Scientist: The target is an OsmC-like protein from Bacillales: MAHLKTVWNGSTKGNGTITGDKMDTPIAIPTVSGGSGDGANPTDLLAASAASCYAMTLIALTAARNLPVIGLVMTTEAVNSKDKGLKIIHYPEVSLPESATEEEIKFVERAFNTADMGCHIGNLLKRADAEIKIEGKISLE

The starting antibody Fv, with heavy (HC) and light (LC) chains each numbered sequentially, is: VH: EVQLVQSGAEVKKPGESLKISCKASGYSFTSYWIGWVRQMPGKGLEWMGIIVPRESKTRYSPSFQGQVTISADKSISTAYLQWSSLKASDTAMYYCARVDTLSEFSDYWGQGTLVTVSS VL: DIQMTQSPSSLSASVGDRVTITCQASQDILFFLNWYQQKPGKAPKLLIYDAFHLHTGVPSRFSGSGSGTDFTLTISSLQPEDIATYYCQQTADTDNLTFGQGTKVEIK

In silico complex, binder last:
């Protein structure tokens, strides 16, 4: 169960925070909307929720089959517009050792899509007509 | 072109031994597992166990542990299912299947071997 | 052991109907669930693996969804050749790849 407290100081150019047991996030109205821009806006927070769900789902999937994942680095781009809605692109990069087998590499390639199809937050956003795209990459180290 | 061809139907009496075969072709035999599935007359599918041919390792369903022996001969790309002493309740269709090593789906199946055990 | 329970045990539907078959696991299996089709007198055939992925050559009217403990196989428009028994199989327990009891689909 999530318990969050939102505090806002000042007018539209002011700043706020969202705090909880495991969260402490500055928030602000973006400069293009007349705010200070000195904090996360709602689209940033929505994208962060989608990104964390996807990344955790992908890691759980590979861990369950004992894939030799060295690490995951992911960037996420999100744009929310009135006429086209929310669009999110995840760029996950999974690192495997040079010794990774062809079967393991193919599994990770499928896992990029499996994680997208199985991500609960991503699926919630898709039901609200968000577009989510995955641009996965595997690096051998 | 991937094929699993099983040995022919068997009619046996209780107490007799039996070894049935599953010959694989069209792929690298040691790159996949071979699983065995029982289907009793009019019933569903029951997973019996698998062999990992590369390592000659087996895993058995708890219901079949000690009841059957699964083995393979890599030199002829063949897996086996074997009973030392058949029971009337072993009357069933037995399938072999090729099993993916990571997602563990069974994508190619043998035609089945009908085993009938009656006095 | 992970037990797999399918619903319904059997169904009868018309050509063109949307058909759904459910499979429930006794514990969380993430996405490690496969679906198979077995036509009368034939060996089983893989339809879907890892909950979502359509196997090569399987018609697009078949789809899979779900995660955790609750999974669904959907046939968007039932065809006469879809008369079969359908089985789910979990692969989360790699030592005991249990099947559901099966769902028989008939045309009425």
């Amino acid at each position: 169960m999530a318990h969050l407290k939102t505090v806002w100081n000042g007018s539209t150019k002011g700043n706020g925070t969202i705090t909880g047991d495991k969260m402490d996030t500055p928030i602000a109205i973006p400069t293009v909307s007349g705010g200070s821009g000195d904090g996360a806006n709602p689209t940033d927070l929505l994208a962060a929720s989608a990104a964390s769900c996807y990344a955790m789902t992908l890691i759980a999937l590979t861990a369950a089959r004992n894939l030799p994942v060295i690490g995951l680095v992911m960037t996420t781009e999100a744009v929310n517009s009135k006429d086209k809605g929310l669009k999110i692109i995840h760029y996950p990069e999974v690192s495997l050792p040079e010794s990774a087998t062809e079967e393991e590499i193919k599994f990770v390639e499928r896992a990029f899509n499996t994680a997208d199809m199985g991500c609960h937050i991503g699926n919630l956003l898709k039901r609200a007509d968000a577009e989510i795209k995955i641009e996965g990459k595997i690096s051998l180290e | 072109e991937v094929q699993l061809v099983q040995s022919g139907a068997e009619v046996k009496k209780p107490g007799e031994s039996l070894k049935i075969s599953c010959k694989a072709s069209g792929y690298s035999f040691t790159s996949y597992w071979i699983g065995w599935v029982r289907q009793m007359p009019g019933k569903g599918l029951e997973w019996m166990g698998i062999i990992v041919p590369r390592e000659s390792k087996t895993r058995y369903s708890p219901s079949f542990q000690g009841q059957v022996t699964i083995s393979a001969d890599k030199s002829i790309s063949t897996a086996y299912l074997q009973w030392s002493s058949l029971k009337a309740s072993d009357t069933a269709m037995y399938y072999c299947a090729r099993v993916d090593t990571l997602s563990e789906f069974s994508d190619y199946w043998g035609q089945g071997t009908l085993v009938t055990v009656s006095s | 052991d992970i037990q797999m329970t399918q619903s319904p045990s059997s169904l009868s539907a018309s050509v063109g109907d949307r058909v759904t078959i459910t499979c429930q696991a006794s514990q969380d299996i993430l996405f490690f669930l496969n679906w198979y089709q077995q036509k009368p007198g034939k060996a089983p055939k893989l339809l879907i693996y890892d909950a979502f992925h359509l196997h090569t050559g399987v018609p697009s009217r078949f789809s899979g969804s779900g995660s955790g403990t609750d999974f669904t196989l959907t046939i968007s428009s039932l065809q006469p050749e879809d008369i079969a028994t359908y089985y789910c199989q979990q692969t989360a327990d790699t030592d005991n790849l249990t099947f559901g009891q099966g769902t028989k689909v008939e045309i009425k």

Colleague: All structures and binding outcomes here are computed predictions, not measurements.

Scientist: HC E104, in CDR-H3, only grazes target R65. Is E104Y predicted to be deleterious to binding?

Colleague: No, it is predicted to be neutral, so the starting sequence remains the working design. The tyrosine rests against R65, but that contact may only make up for losing a negative charge near the arginine.

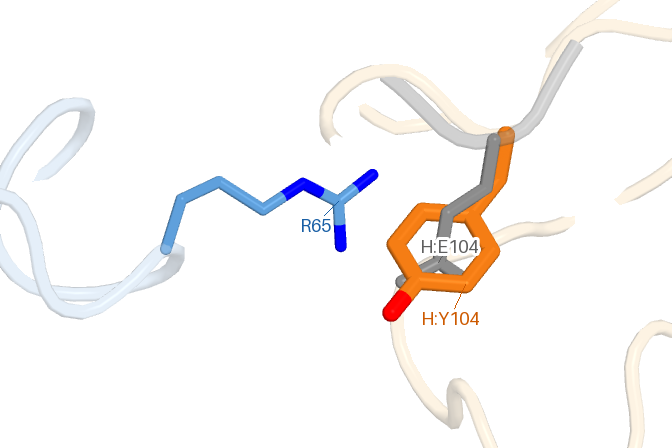
HC E104Y beside target R65, with the old side chain gray, the new one orange and target residues blue. Only one of the repeated predictions is pictured each time, with dashes for its possible hydrogen bonds; a bond that most other predictions lack is treated as absent in the text.

Scientist: LC F52, in CDR-L2, lies against target T114, M117 and G118. Which way does predicted binding move with F52W?

Colleague: Sharply downward, and the swap is dropped. The variant has no reliable bound arrangement. Glycine lets a ring approach the helix closely, and the larger indole may not fit there.

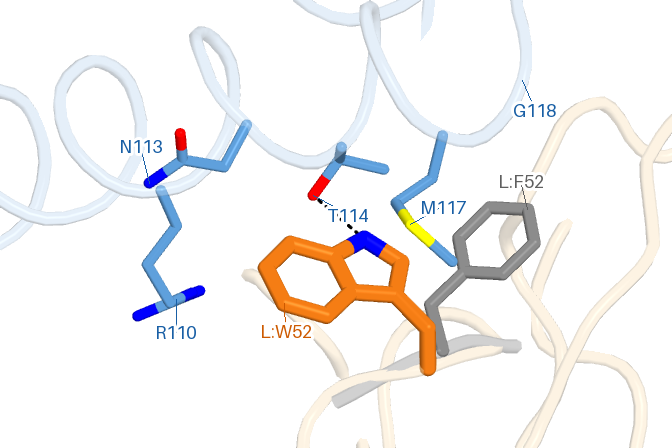
LC F52W with target R110, N113, T114, M117 and G118.

Scientist: LC T91, in CDR-L3, makes both backbone and side-chain hydrogen bonds to target R65. Is predicted binding gained or reduced with T91L?

Colleague: Greatly reduced, so threonine stays. The model cannot settle on a complex. Leucine removes the hydroxyl and reaches farther, and this variant alone cannot tell us which matters.

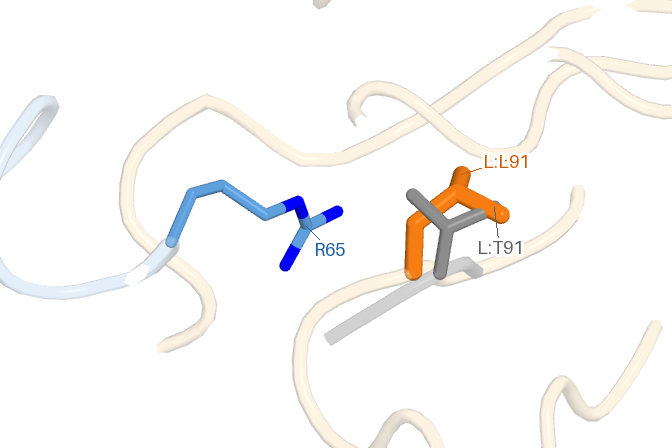
LC T91L beside target R65.

Scientist: LC Y49, a framework residue, leans on target R110. Should the Y49V variant be expected to bind worse than the working design?

Colleague: No, about the same, and we keep tyrosine. Valine has no consistent contact with the target, but LC D50 gains a salt bridge to R110 and LC H53 moves against it. Those neighbors probably compensate.

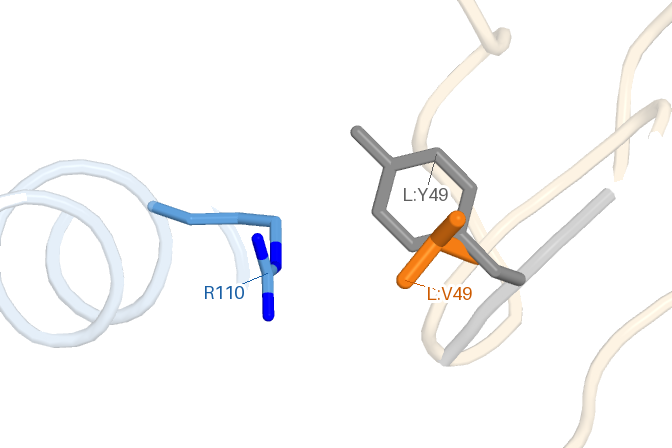
LC Y49V near target R110.

Scientist: LC F31, in CDR-L1, touches target T57, T114 and G118. Would F31L hurt the modelled grip?

Colleague: Yes, it is predicted to weaken binding, so it is left out. Leucine keeps T114 and G118 but trades T57 for L61, while LC H53 loses its packing against target N113. The broader ring seems to span this helical surface better.

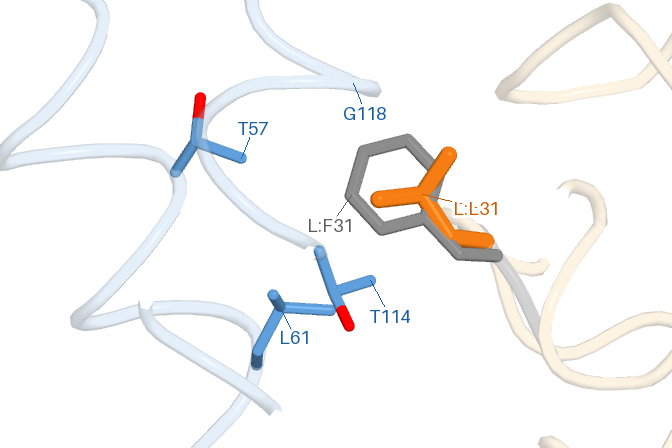
LC F31L with target T57, L61, T114 and G118.

Scientist: Back to LC F52, on target T114, M117 and G118. Is F52M deleterious in the prediction?

Colleague: Yes, severely, and phenylalanine stays. No dependable placement emerges. Methionine is hydrophobic and flexible, so hydrophobicity alone appears insufficient. A flat ring of the proper size may be needed.

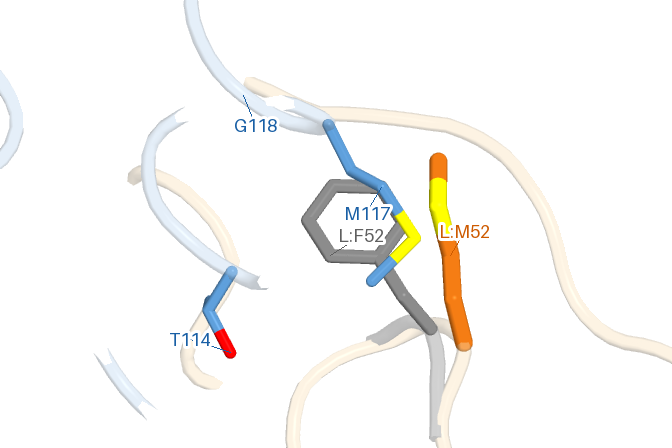
LC F52M with target T114, M117 and G118.

Scientist: And with LC F52S, on that same patch, what is the direction of any predicted change?

Colleague: Steeply downward, so it is set aside. Again the complex is uncertain. Small, polar serine would leave the patch largely uncovered. With larger, more flexible and smaller replacements all faring badly, phenylalanine's shape looks important.

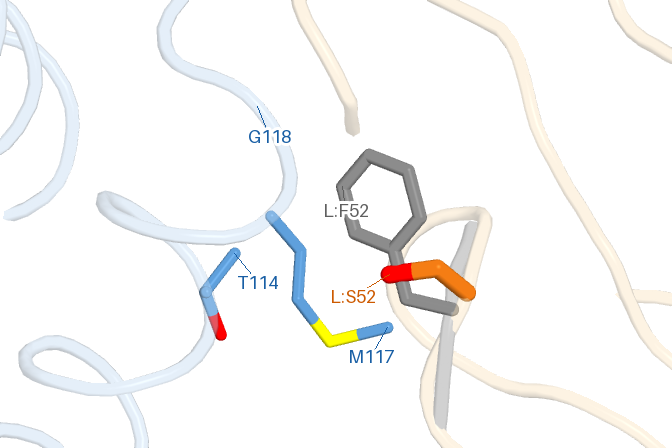
LC F52S, overlaid on the earlier design's pose, with target T114, M117 and G118.

Scientist: HC T101, in CDR-H3, just brushes target E103. Does T101I gain or reduce computed binding?

Colleague: Predicted binding is gained, and this variant becomes the working design. Isoleucine packs against E103, and neighboring HC D100 picks up a salt bridge to target R110. Glutamate has a nonpolar stem that isoleucine can rest on, which may position the loop better for that charge pair.

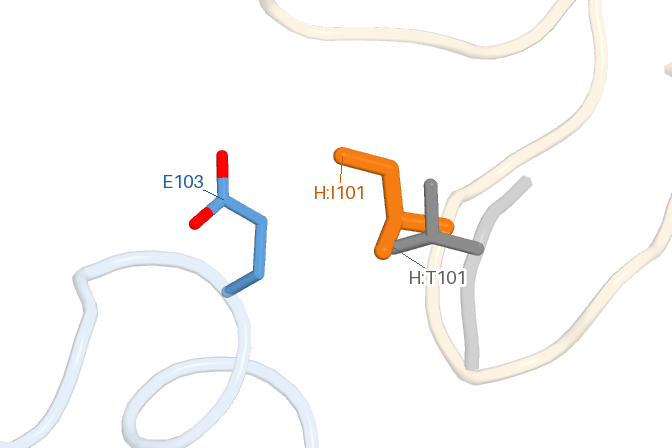
HC T101I beside target E103.

Scientist: HC S103, also in CDR-H3, hydrogen-bonds to target R110. Should S103R be expected to bind worse than the working design?

Colleague: Yes, far worse, and serine is retained. The model finds no convincing way to dock the variant. A long, positive side chain near target R110 and R65 plausibly brings both crowding and repulsion.

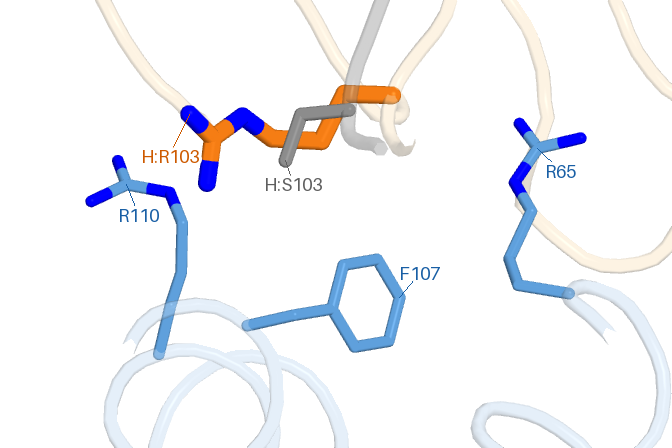
HC S103R with target R65, F107 and R110.

Scientist: LC F32, in CDR-L1, sits against target L61, A64 and R65. Would F32W hurt the predicted hold on the target?

Colleague: Yes, it is expected to weaken it greatly, so we discard it. There is no trustworthy complex to inspect, but as at LC 52, tryptophan may be too large for a space that phenylalanine fills.

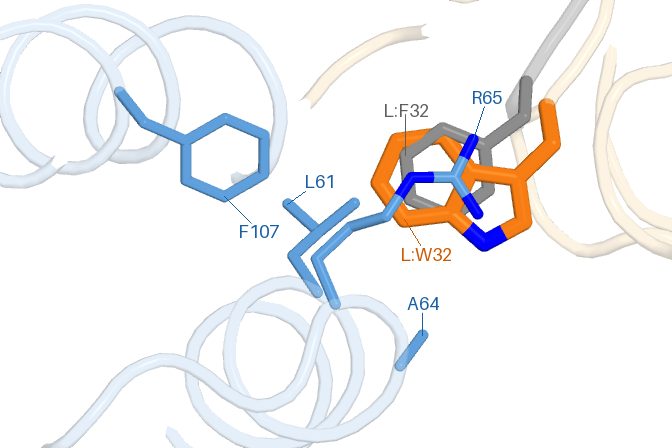
LC F32W with target L61, A64, R65 and F107.

Scientist: In the working design, HC D100 in CDR-H3 forms salt bridges with target K106 and R110. Is D100E predicted to be deleterious?

Colleague: No, it is predicted to be advantageous, and it joins HC T101I in the working design. Glutamate keeps the salt bridges and also packs against R110. Its extra methylene probably lets it lie along the arginine while the charges stay paired.

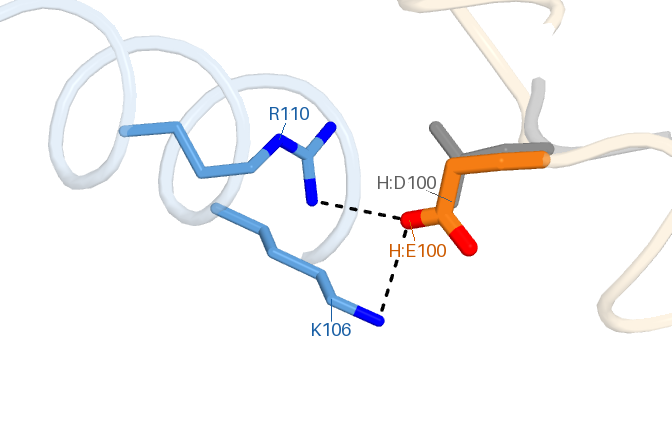
HC D100E with target K106 and R110.

Scientist: Returning to LC T91 and its hydrogen bonds to target R65, which way does T91V shift predicted binding?

Colleague: Neither way, so threonine stays. Valine keeps the backbone hydrogen bond and loses the side-chain one. The hydroxyl therefore looks dispensable. Valine closely matches threonine's shape, which suggests that leucine's trouble was its size or branching.

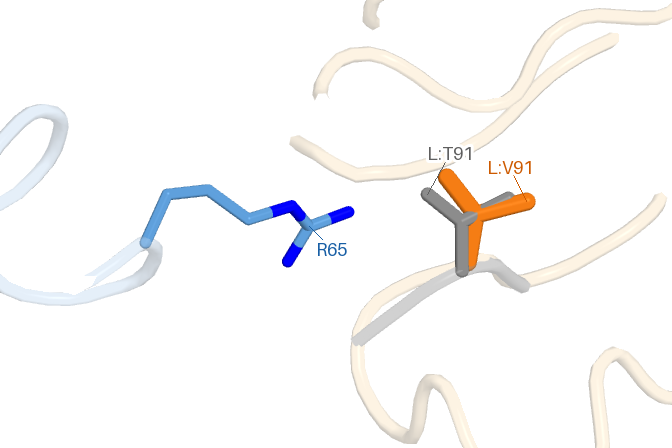
LC T91V beside target R65.

Scientist: HC E104 still makes only glancing contact with target R65. With HC I101 and E100 in place, is modelled binding gained or reduced with E104Y?

Colleague: Neither; it is essentially unchanged, and glutamate remains. Tyrosine again lies against R65, while LC F32 loses contact with target F107. On both backgrounds, the added contact brings no net predicted benefit.

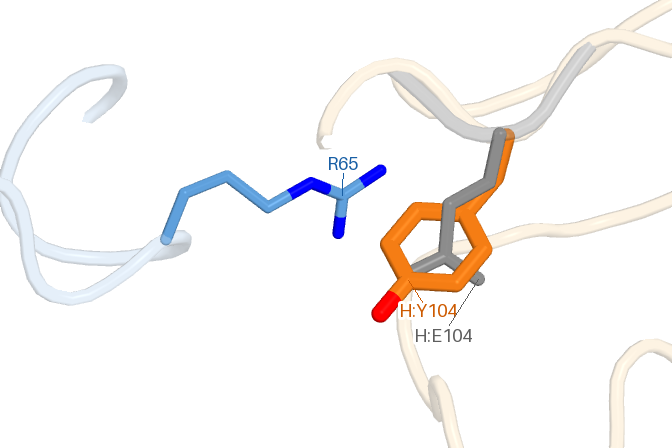
HC E104Y beside target R65, in the design carrying HC I101 and E100.

Scientist: LC H53, in CDR-L2, hydrogen-bonds to target N113 and T114 and packs against them. Is H53F expected to bind worse than the working design?

Colleague: No, about the same, and histidine is kept. Phenylalanine gives up the hydrogen bonds but still covers N113 and T114, and it reaches M117. Elsewhere, LC T94 gains contact with target R65 and LC F52 loses T114. The new packing may offset those losses.

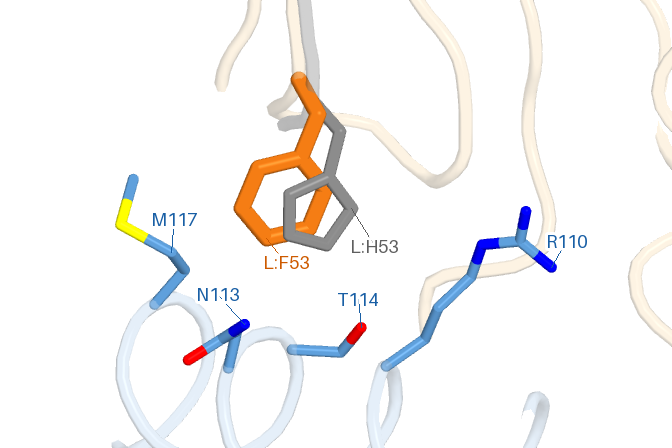
LC H53F with target R110, N113, T114 and M117.

Scientist: Would LC H53E, replacing that same histidine on target N113 and T114, hurt the computed grip?

Colleague: Yes, predicted binding falls a long way, and the swap is rejected. The model gives no credible bound position. Since phenylalanine is tolerated, lost hydrogen bonds alone are an unlikely cause. Losing the ring or partly burying a charge is more plausible.

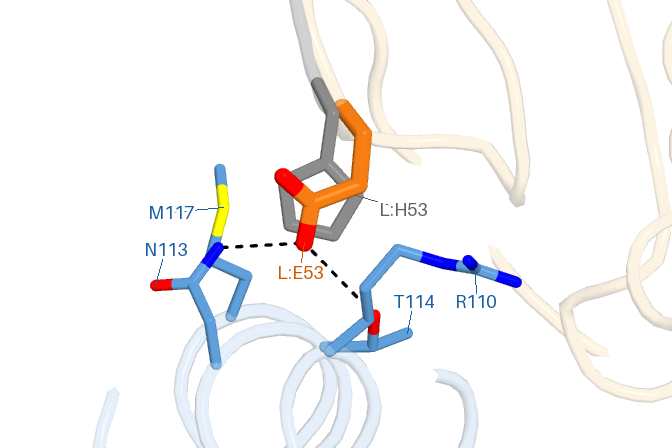
LC H53E with target R110, N113, T114 and M117.

Scientist: Which design comes out best overall?

Colleague: The one carrying HC T101I and D100E, with LC unchanged. It is predicted to bind better than the start, and its interface is confidently modelled: VH: EVQLVQSGAEVKKPGESLKISCKASGYSFTSYWIGWVRQMPGKGLEWMGIIVPRESKTRYSPSFQGQVTISADKSISTAYLQWSSLKASDTAMYYCARVEILSEFSDYWGQGTLVTVSS VL: DIQMTQSPSSLSASVGDRVTITCQASQDILFFLNWYQQKPGKAPKLLIYDAFHLHTGVPSRFSGSGSGTDFTLTISSLQPEDIATYYCQQTADTDNLTFGQGTKVEIK

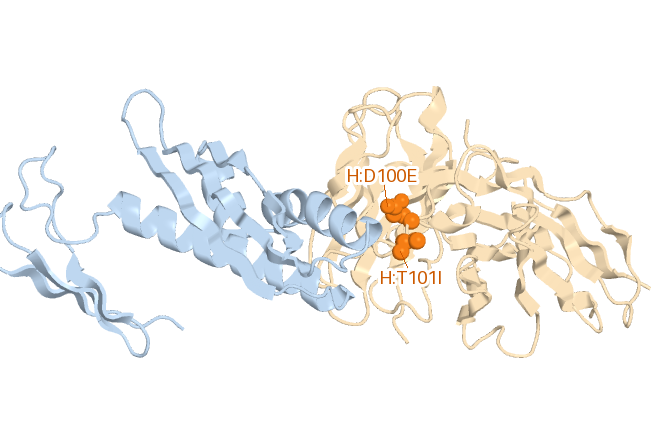
The whole final complex, with the target pale blue, the binder pale orange and the side chains that differ from the start as orange spheres.

Scientist: So what does this target want from a binder?

Colleague: The predictions favor well-fitted rings on its helical surface. That means phenylalanine at LC 31 against target T57, L61, T114 and G118, at LC 32 against L61, A64, R65 and F107, and at LC 52 against T114, M117 and G118. LC 53 accepts histidine or phenylalanine over N113 and T114. LC 91 suits a compact threonine or valine, with its backbone bonded to target R65.

At the target's charged patch, they favor glutamate at HC 100 for K106 and R110, isoleucine at HC 101 against E103, and serine kept at HC 103 beside R110. HC L102 and LC L30 add packing, and HC R54 pairs with target E103, though no variant tests these. HC 104 and LC 49 tolerate the swaps tried.

The changes to avoid, by these predictions, are tryptophan at LC 32 or 52, methionine or serine at LC 52, leucine at LC 31 or 91, glutamate at LC 53 and arginine at HC 103.